The target was an acyl dehydratase from Pseudomonadota, possibly a single domain of the full protein.

Target sequence: MKFADFKEGDIHELGPVLVDQEESIAFAERYDSQWFHVDPELARDGQWHGLIVSGWFTCALAMRLISREILADSDCYASPGLTYLKWLHPVRPGDQLRMKVRVIEARRSSSKDWLGVVRYQWTLRNQEEIEVLDLEAMTLFKLD

Starting nanobody, numbered sequentially along the chain: EVQLVESGGGLVQAGGSLRLSCVASGILDISKAQAWYRQPPGNERDWVATIQGSNTFYADSVKGRFTVSRDNAKNTLYLQMNSLEPEDTATYYCWDSKRKIWGQGTLVTVSS

Predicted complex (target, then binder):
């Protein structure tokens, strides 16, 4: 999507994405190697009663959907950060996650007339309609 | 191959204490999890406690009574068991998450 395609109040629905156990473990072994993210047998028997994925892996799944569905063929320049990030419910191998992207603000930059600013909320829900991720992101787009 | 050997089991009266040891024949990776399990007579193996780095985790049934620790220089995992109850009677096993290996177990019997 180009900057001009973002309308305030629009909702884009993405996914579903299947949470793959092997992928989640490989991610956690490198980046968040807590036992309840990497050892399915120990995690099953532990306080979580099963493997849970790293919250950062959930963010990576959301970003994969954004990069492929929203930012592909865009003039994306940078992302200055997130306003907030909340992990609201455990995500497990076998979950199917559906994403909503709600456009909160789409404006030209006041300091750089060659940039558009999009602020949007990313939410993920599992197959039981339970919200697992809620964040607000900002993306800068080149204007031509 | 690396082996895990538990020791320190025995007969103890209710309210007593025991300290179990699990000695590894090779280096235990402190960035990975090690755990204690127990198998009561005629029952399945139950999780007791996990240690990873300096973080410790406990089953509800043992919280406040048991303490897991590790001596990294000795490649040894410990379980301090206080205020023992007859339902703590089991064979206790250690588990190394990195290697996916069990020890052979040590029997703890708690008499009333």
């Amino acid at each position: 999507m180009k900057f001009a395609d973002f309308k305030e109040g629009d909702i884009h629905e993405l996914g579903p994405v299947l949470v793959d156990q092997e992928e989640s473990i490989a991610f956690a072994e490198r980046y968040d190697s807590q036992w309840f993210h990497v050892d399915p047998e120990l995690a099953r028997d532990g306080q979580w009663h099963g493997l849970i994925v790293s919250g950062w892996f959930t963010c990576a799944l959301a970003m994969r959907l954004i990069s492929r569905e929203i930012l592909a063929d865009s003039d994306c320049y940078a992302s200055p950060g997130l306003t907030y990030l909340k992990w609201l419910h455990p995500v497990r191998p076998g979950d199917q996650l559906r994403m909503k992207v709600r456009v909160i603000e789409a404006r030209r930059s006041s300091s750089k007339d060659w940039l558009g600013v999009v602020r949007y909320q990313w939410t993920l829900r599992n197959q039981e309609e339970i919200e697992v991720l809620d964040l607000e992101a900002m993306t800068l787009f080149k204007l031509d | 191959e690396v082996q895990l050997v538990e020791s320190g089991g025995g007969l103890v009266q209710a309210g007593g204490s025991l300290r179990l040891s699990c000695v590894a024949s090779g280096i235990l990776d402190i960035s990975k999890a090690q755990a204690w399990y127990r198998q009561p007579p005629g029952n399945e193996r139950d999780w007791v406690a996990t240690i990873q780095g300096s973080n410790t985790f406990y089953a509800d049934s043992v919280k406040g009574r048991f303490t897991v620790s590790r001596d990294n220089a000795k490649n040894t995992l410990y379980l301090q068991m206080n205020s023992l109850e007859p339902e703590d009677t089991a064979t206790y096993y250690c588990w190394d998450s990195k290697r996916k290996i069990w020890g052979q177990g040590t029997l703890v019997t708690v008499s009333s």

All structures and effects on binding described here were computed, and none was tested by experiment.

## Mutant 1: F57W

F57W enlarged an aromatic residue in the binder's CDR2 that lay against W35 and F36, both in a helix of the target. The change was predicted to be neutral, and the starting design remained the running best. The tryptophan kept these contacts and also reached the target's Q47, but the extra ring surface apparently added little.

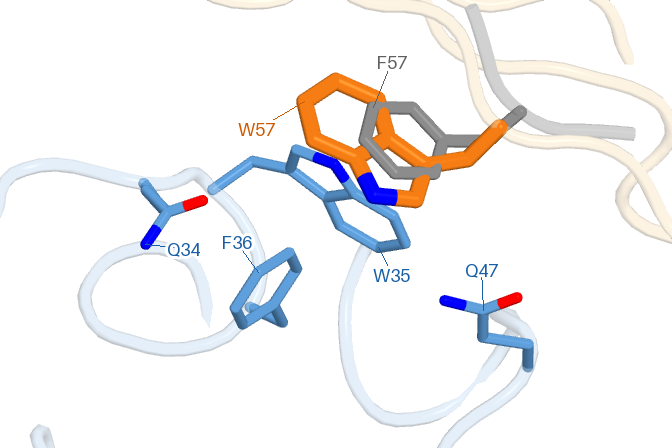
F57W near target Q34, W35, F36 and Q47, with the old side chain in gray, the new one in orange and target residues in blue. Only one of the repeated predictions is pictured each time, with dashes for its possible hydrogen bonds; the text goes by what most predictions agree on, which may be fewer bonds.

## Mutant 2: G53W/F57D

G53W/F57D altered CDR2, where G53 had no steady contact with the target and F57 rested on its W35 and F36. This mutant was expected to be a stronger binder and became the running best. D57 gave up F36, but lay against the target's W35 and Q47 and formed hydrogen bonds with both. W53 made no lasting contact. A carboxylate suits neighbors that can donate hydrogen bonds, which makes D57 the likelier contributor, although the changes were not tested separately.

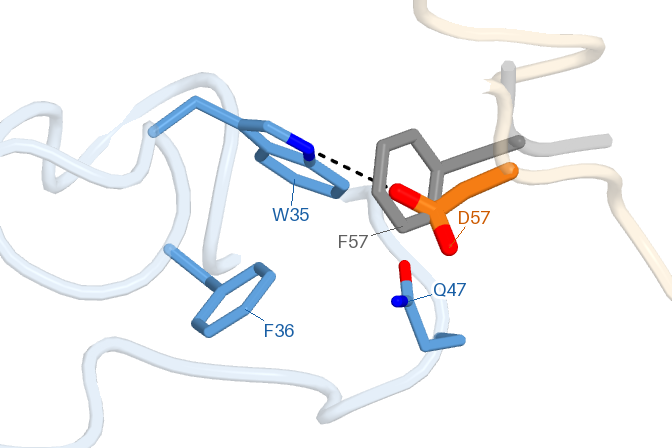
F57D beside target W35, F36 and Q47.

## Mutant 3: Y58L/K100R

Y58L/K100R replaced a CDR2 tyrosine with no regular target contact and a CDR3 lysine that formed a salt bridge with the target's D39. The predicted effect was positive, and both changes were carried forward. R100 paired with the target's E41 as well as D39, while L58 stayed out of the interface. Arginine's broad guanidinium group probably spanned the neighboring acids better than lysine could, though an indirect contribution from L58 remained possible.

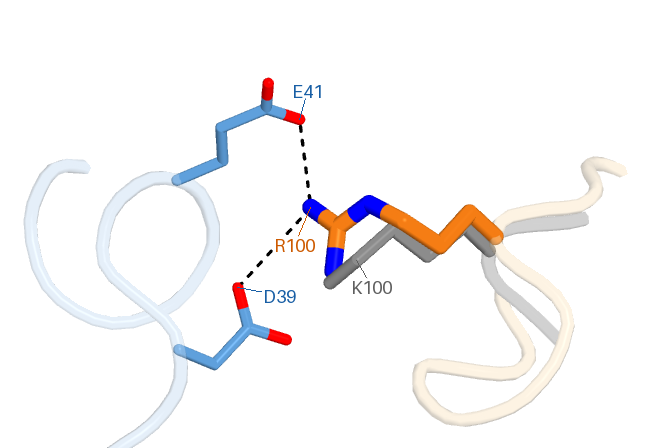
K100R with target D39 and E41.

## Mutant 4: T50I/R100L

T50I/R100L put hydrophobic side chains in place of T50, which touched the target's W35 from CDR2, and R100, the partner of its D39 and E41. The pair was predicted to weaken binding greatly and was dropped. No reliable model of the complex emerged. Leucine cannot form salt bridges, and isoleucine may have crowded the target's tryptophan, but their separate effects were unknown.

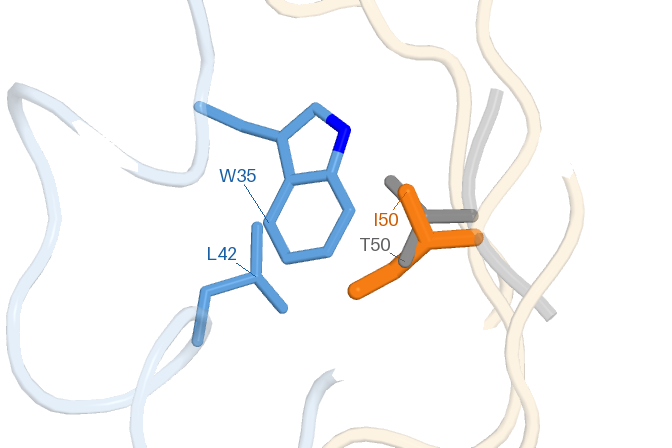
T50I near target W35 and L42.

## Mutant 5: Q52L

Q52L removed a CDR2 amide that hydrogen-bonded to the backbone of the target's S33 and W35 and lay against Q34 and W35. The mutant was a much poorer predicted binder, so Q52 stayed. Leucine still touched Q34 and W35 but could not make the hydrogen bonds. Elsewhere, the binder's A33 lost contact with W35 and its D57 lost the hydrogen bond to Q47, while its K32 gained a salt bridge to the target's E29. The glutamine's grip on the backbone seemed to position the surrounding interface in a way that packing alone could not.

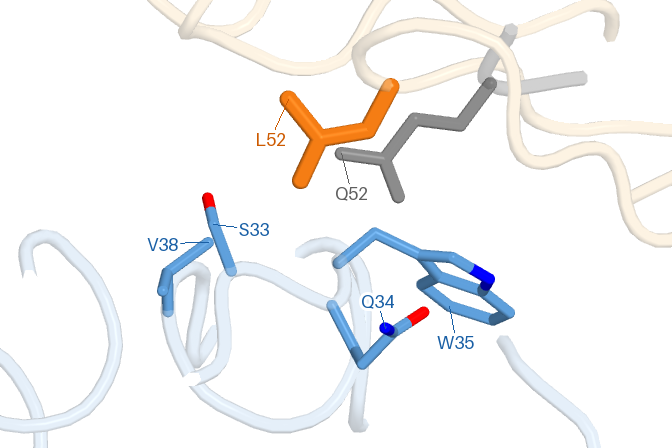
Q52L beside target S33, Q34, W35 and V38.

## Mutant 6: A35V

A35V enlarged a CDR1 alanine that only grazed L42, a helical residue of the target. It was predicted to be beneficial and gave a new running best. The valine packed against L42, as now did the binder's W95 in CDR3, although the binder's S97 lost its hydrogen bond to the target's D39. The added methyl groups probably filled a small gap around the leucine, and this outweighed the lost polar contact.

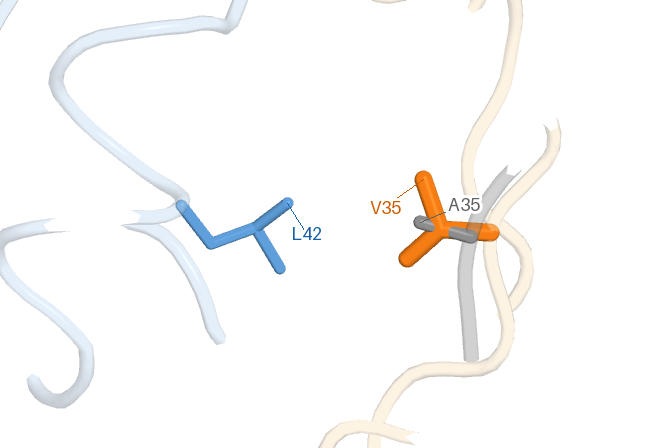
A35V against target L42.

## Mutant 7: V35I

V35I added a carbon to the binder's valine at its contact with the target's L42. This mutant was expected to be a far weaker binder, and valine was retained. Isoleucine still met L42, but the binder's framework residue Y37 no longer did. The space appeared to have a sharp size limit, with valine filling it and isoleucine disturbing the neighboring packing.

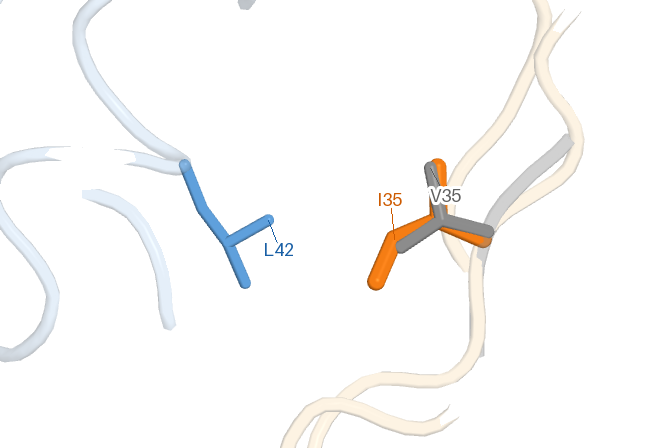
V35I against target L42.

## Mutant 8: D57S/S97L

D57S/S97L replaced the binder's D57, hydrogen-bonded to the target's W35 and Q47, and its S97, a CDR3 residue only lightly in contact with D39. The predicted effect was negative, and neither change was kept. S57 hardly reached its partners, L97 lay against D39, and the binder's R100 lost its salt bridge to E41. Serine may have been too short to stand in for aspartate, and leucine may have been a poor neighbor for the acidic patch.

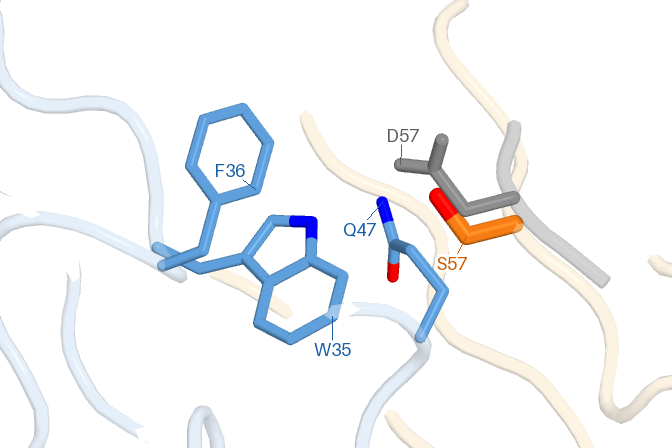
D57S near target W35, F36 and Q47.

## Mutant 9: A33L/D57N

A33L/D57N changed binder residues that both touched the target's W35: A33 in CDR1, and D57, which also bonded to Q47. The combination was predicted to be strongly deleterious and was set aside. The complex could not be modeled with confidence. Leucine may have been too bulky beside the tryptophan, or the loss of the charge at position 57 may have mattered, or both.

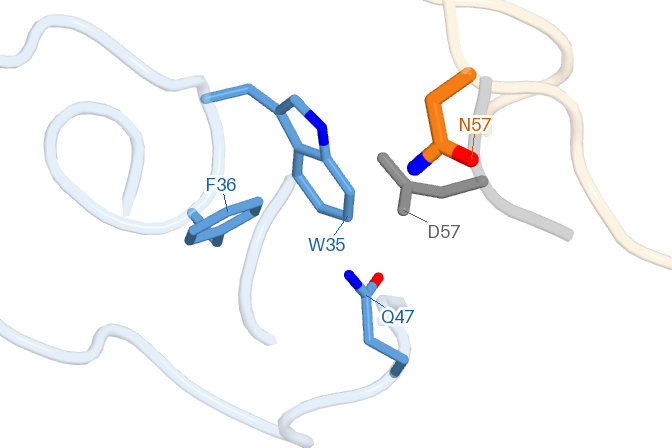
D57N near target W35, F36 and Q47.

## Mutant 10: R99N/R100K

R99N/R100K replaced adjacent CDR3 arginines, of which R99 had no steady target contact and R100 bridged the target's D39 and E41. The mutant was a poorer predicted binder than the running best, which stood. K100 held on to D39 but missed E41, and N99 formed no stable contact. This mirrored mutant 3 and supported the idea that arginine's reach mattered at position 100, although R99N also removed a positive charge.

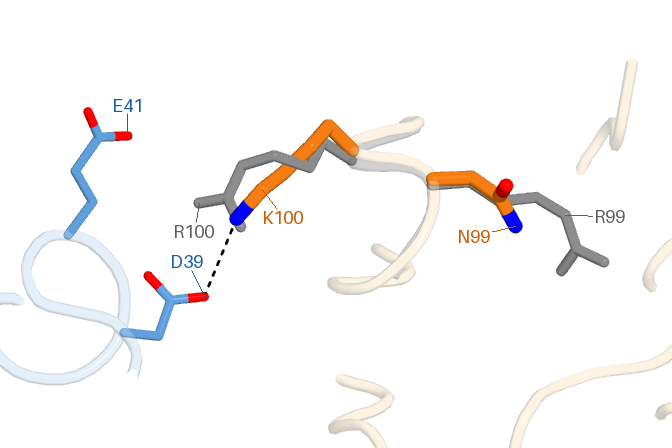
R99N/R100K with target D39 and E41.

## Mutant 11: V35A/D57H

V35A/D57H shrank the binder's valine on the target's L42 and exchanged the aspartate that bonded to its W35 and Q47. Together they were predicted to weaken binding and were not adopted. The binder's A35 scarcely met L42, its W95 lost that contact, and its S97 regained the hydrogen bond to D39, undoing the effects seen in mutant 6. H57 touched the target's W35, Q47 and W48 but hydrogen-bonded only to W35. Losing the valine could by itself have explained the decline, so the histidine's effect was unclear.

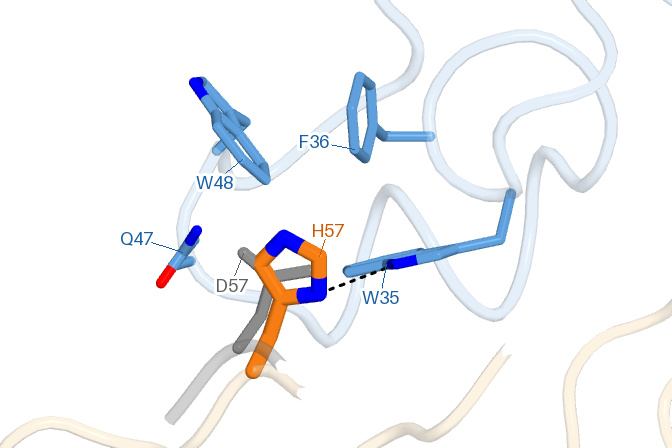
D57H beside target W35, F36, Q47 and W48.

## Mutant 12: R99Y

R99Y placed an aromatic ring at a CDR3 position where arginine had made no lasting contact with the target. The predicted effect was negligible, and the running best kept R99. Tyrosine likewise stayed clear of the target. The charge at position 99 thus seemed dispensable, which pointed to R100K as the more probable cause of the decline in mutant 10.

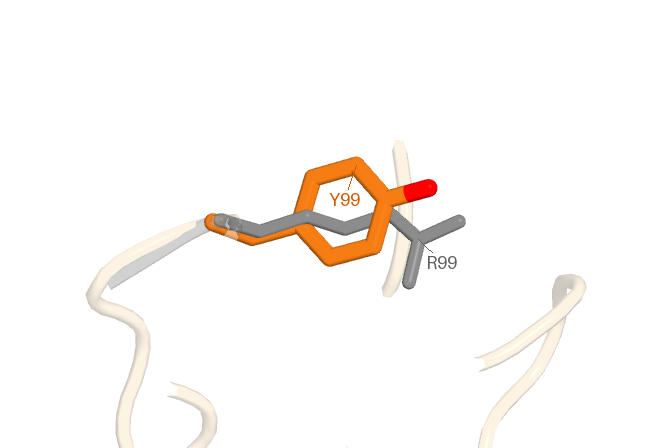
R99Y, with no target residue close enough to be drawn.

## Mutant 13: T50L/D57Q

T50L/D57Q lengthened the binder's T50, which rested on the target's W35, and its D57, which bonded to W35 and Q47. The result was expected to be a much weaker binder and was discarded. The modeling gave no dependable binding position. As in mutant 4, a larger hydrophobic residue at position 50 may not have fitted, but in each case the accompanying change could have been responsible.

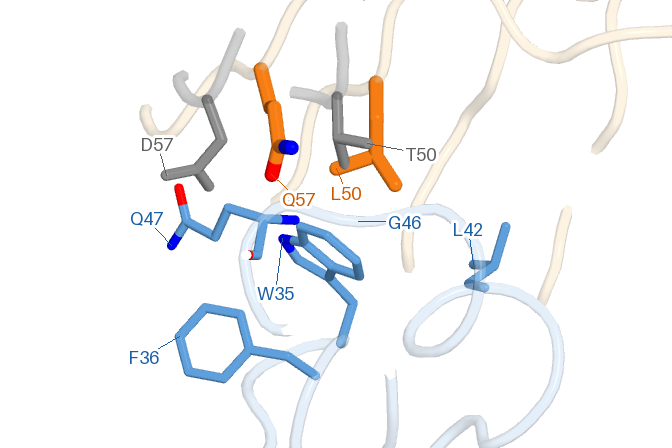
T50L/D57Q near target W35, F36, L42, G46 and Q47.

## Mutant 14: A33K/S97F

A33K/S97F put large side chains where the binder's A33 had touched the target's W35 and its S97 had brushed D39. The predicted effect was strongly negative, leaving the running best unchanged. With no trustworthy model of the complex, there were no new contacts to interpret. Crowding at either site was plausible, and mutant 9 had fared similarly with a bulky residue at position 33.

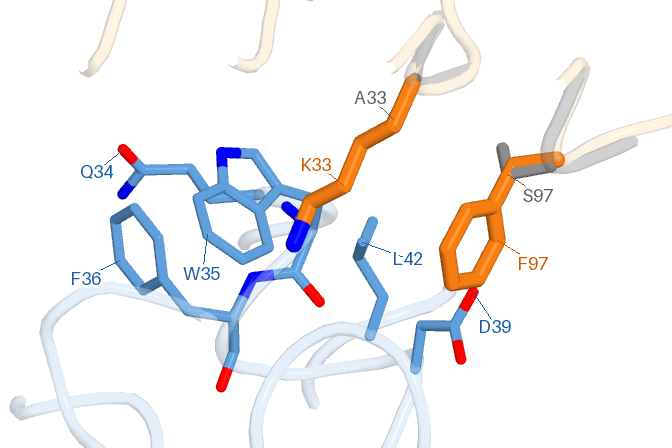
A33K/S97F laid onto the earlier design's pose, with target Q34, W35, F36, D39 and L42.

## Mutant 15: D57N/S97R

D57N/S97R neutralized the binder's aspartate at the target's W35 and Q47 and added a positive charge where S97 had just reached D39. This pair was predicted to weaken binding substantially and was not kept. N57 still touched both partners but lost the hydrogen bond to Q47, while R97 lay against D39 and formed a salt bridge with it. The new ion pair was evidently not enough. The lost bond or the bulk at position 97 may have been costly, but the contacts did not clearly explain so large a decline.

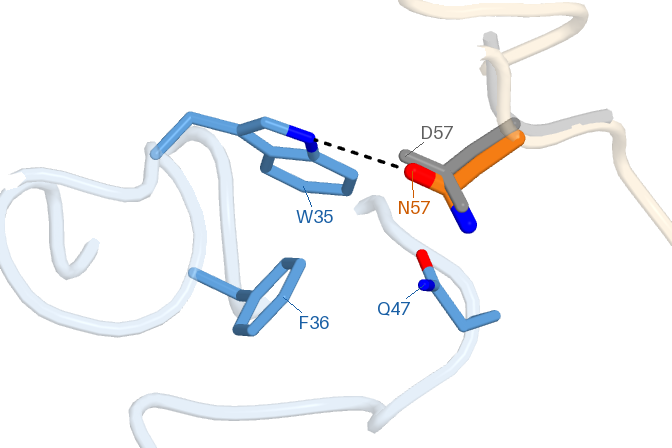
D57N beside target W35, F36 and Q47.

## What the predictions favor

The overall best was mutant 6, which carried A35V/G53W/F57D/Y58L/K100R relative to the start. It was a far better predicted binder than the starting design, and its interface was modeled with confidence.

Its sequence: EVQLVESGGGLVQAGGSLRLSCVASGILDISKAQVWYRQPPGNERDWVATIQWSNTDLADSVKGRFTVSRDNAKNTLYLQMNSLEPEDTATYYCWDSKRRIWGQGTLVTVSS

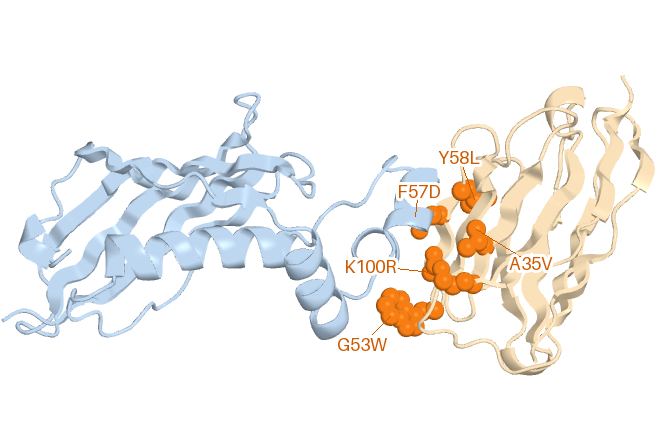
The final complex, with the target in pale blue, the binder in pale orange and side chains that differ from the start as orange spheres.

The modeled interface centered on the target's W35, surrounded by the binder's A33, W47, T50, Q52 and D57. Here the predictions favored glutamine at 52 to bond with the target's backbone, and aspartate at 57 to bond with W35 and Q47. Small residues at 33 and 50 also appeared preferable, although the evidence for these and for aspartate came from paired changes.

The target's L42 called for closely fitted hydrophobic packing from the binder's V35, Y37 and W95, with valine favored over both alanine and isoleucine. The binder's framework residues Y37 and W47, never varied, also engaged the target's D45. At the acidic D39 and E41, arginine at binder position 100 appeared to serve best, while positions 53, 58 and 99 made no steady contact.

The predictions argued against replacing the polar anchors at binder positions 52 and 100 with leucine, exceeding valine's size at 35 and, less certainly, adding bulk at 33, 50 or 97.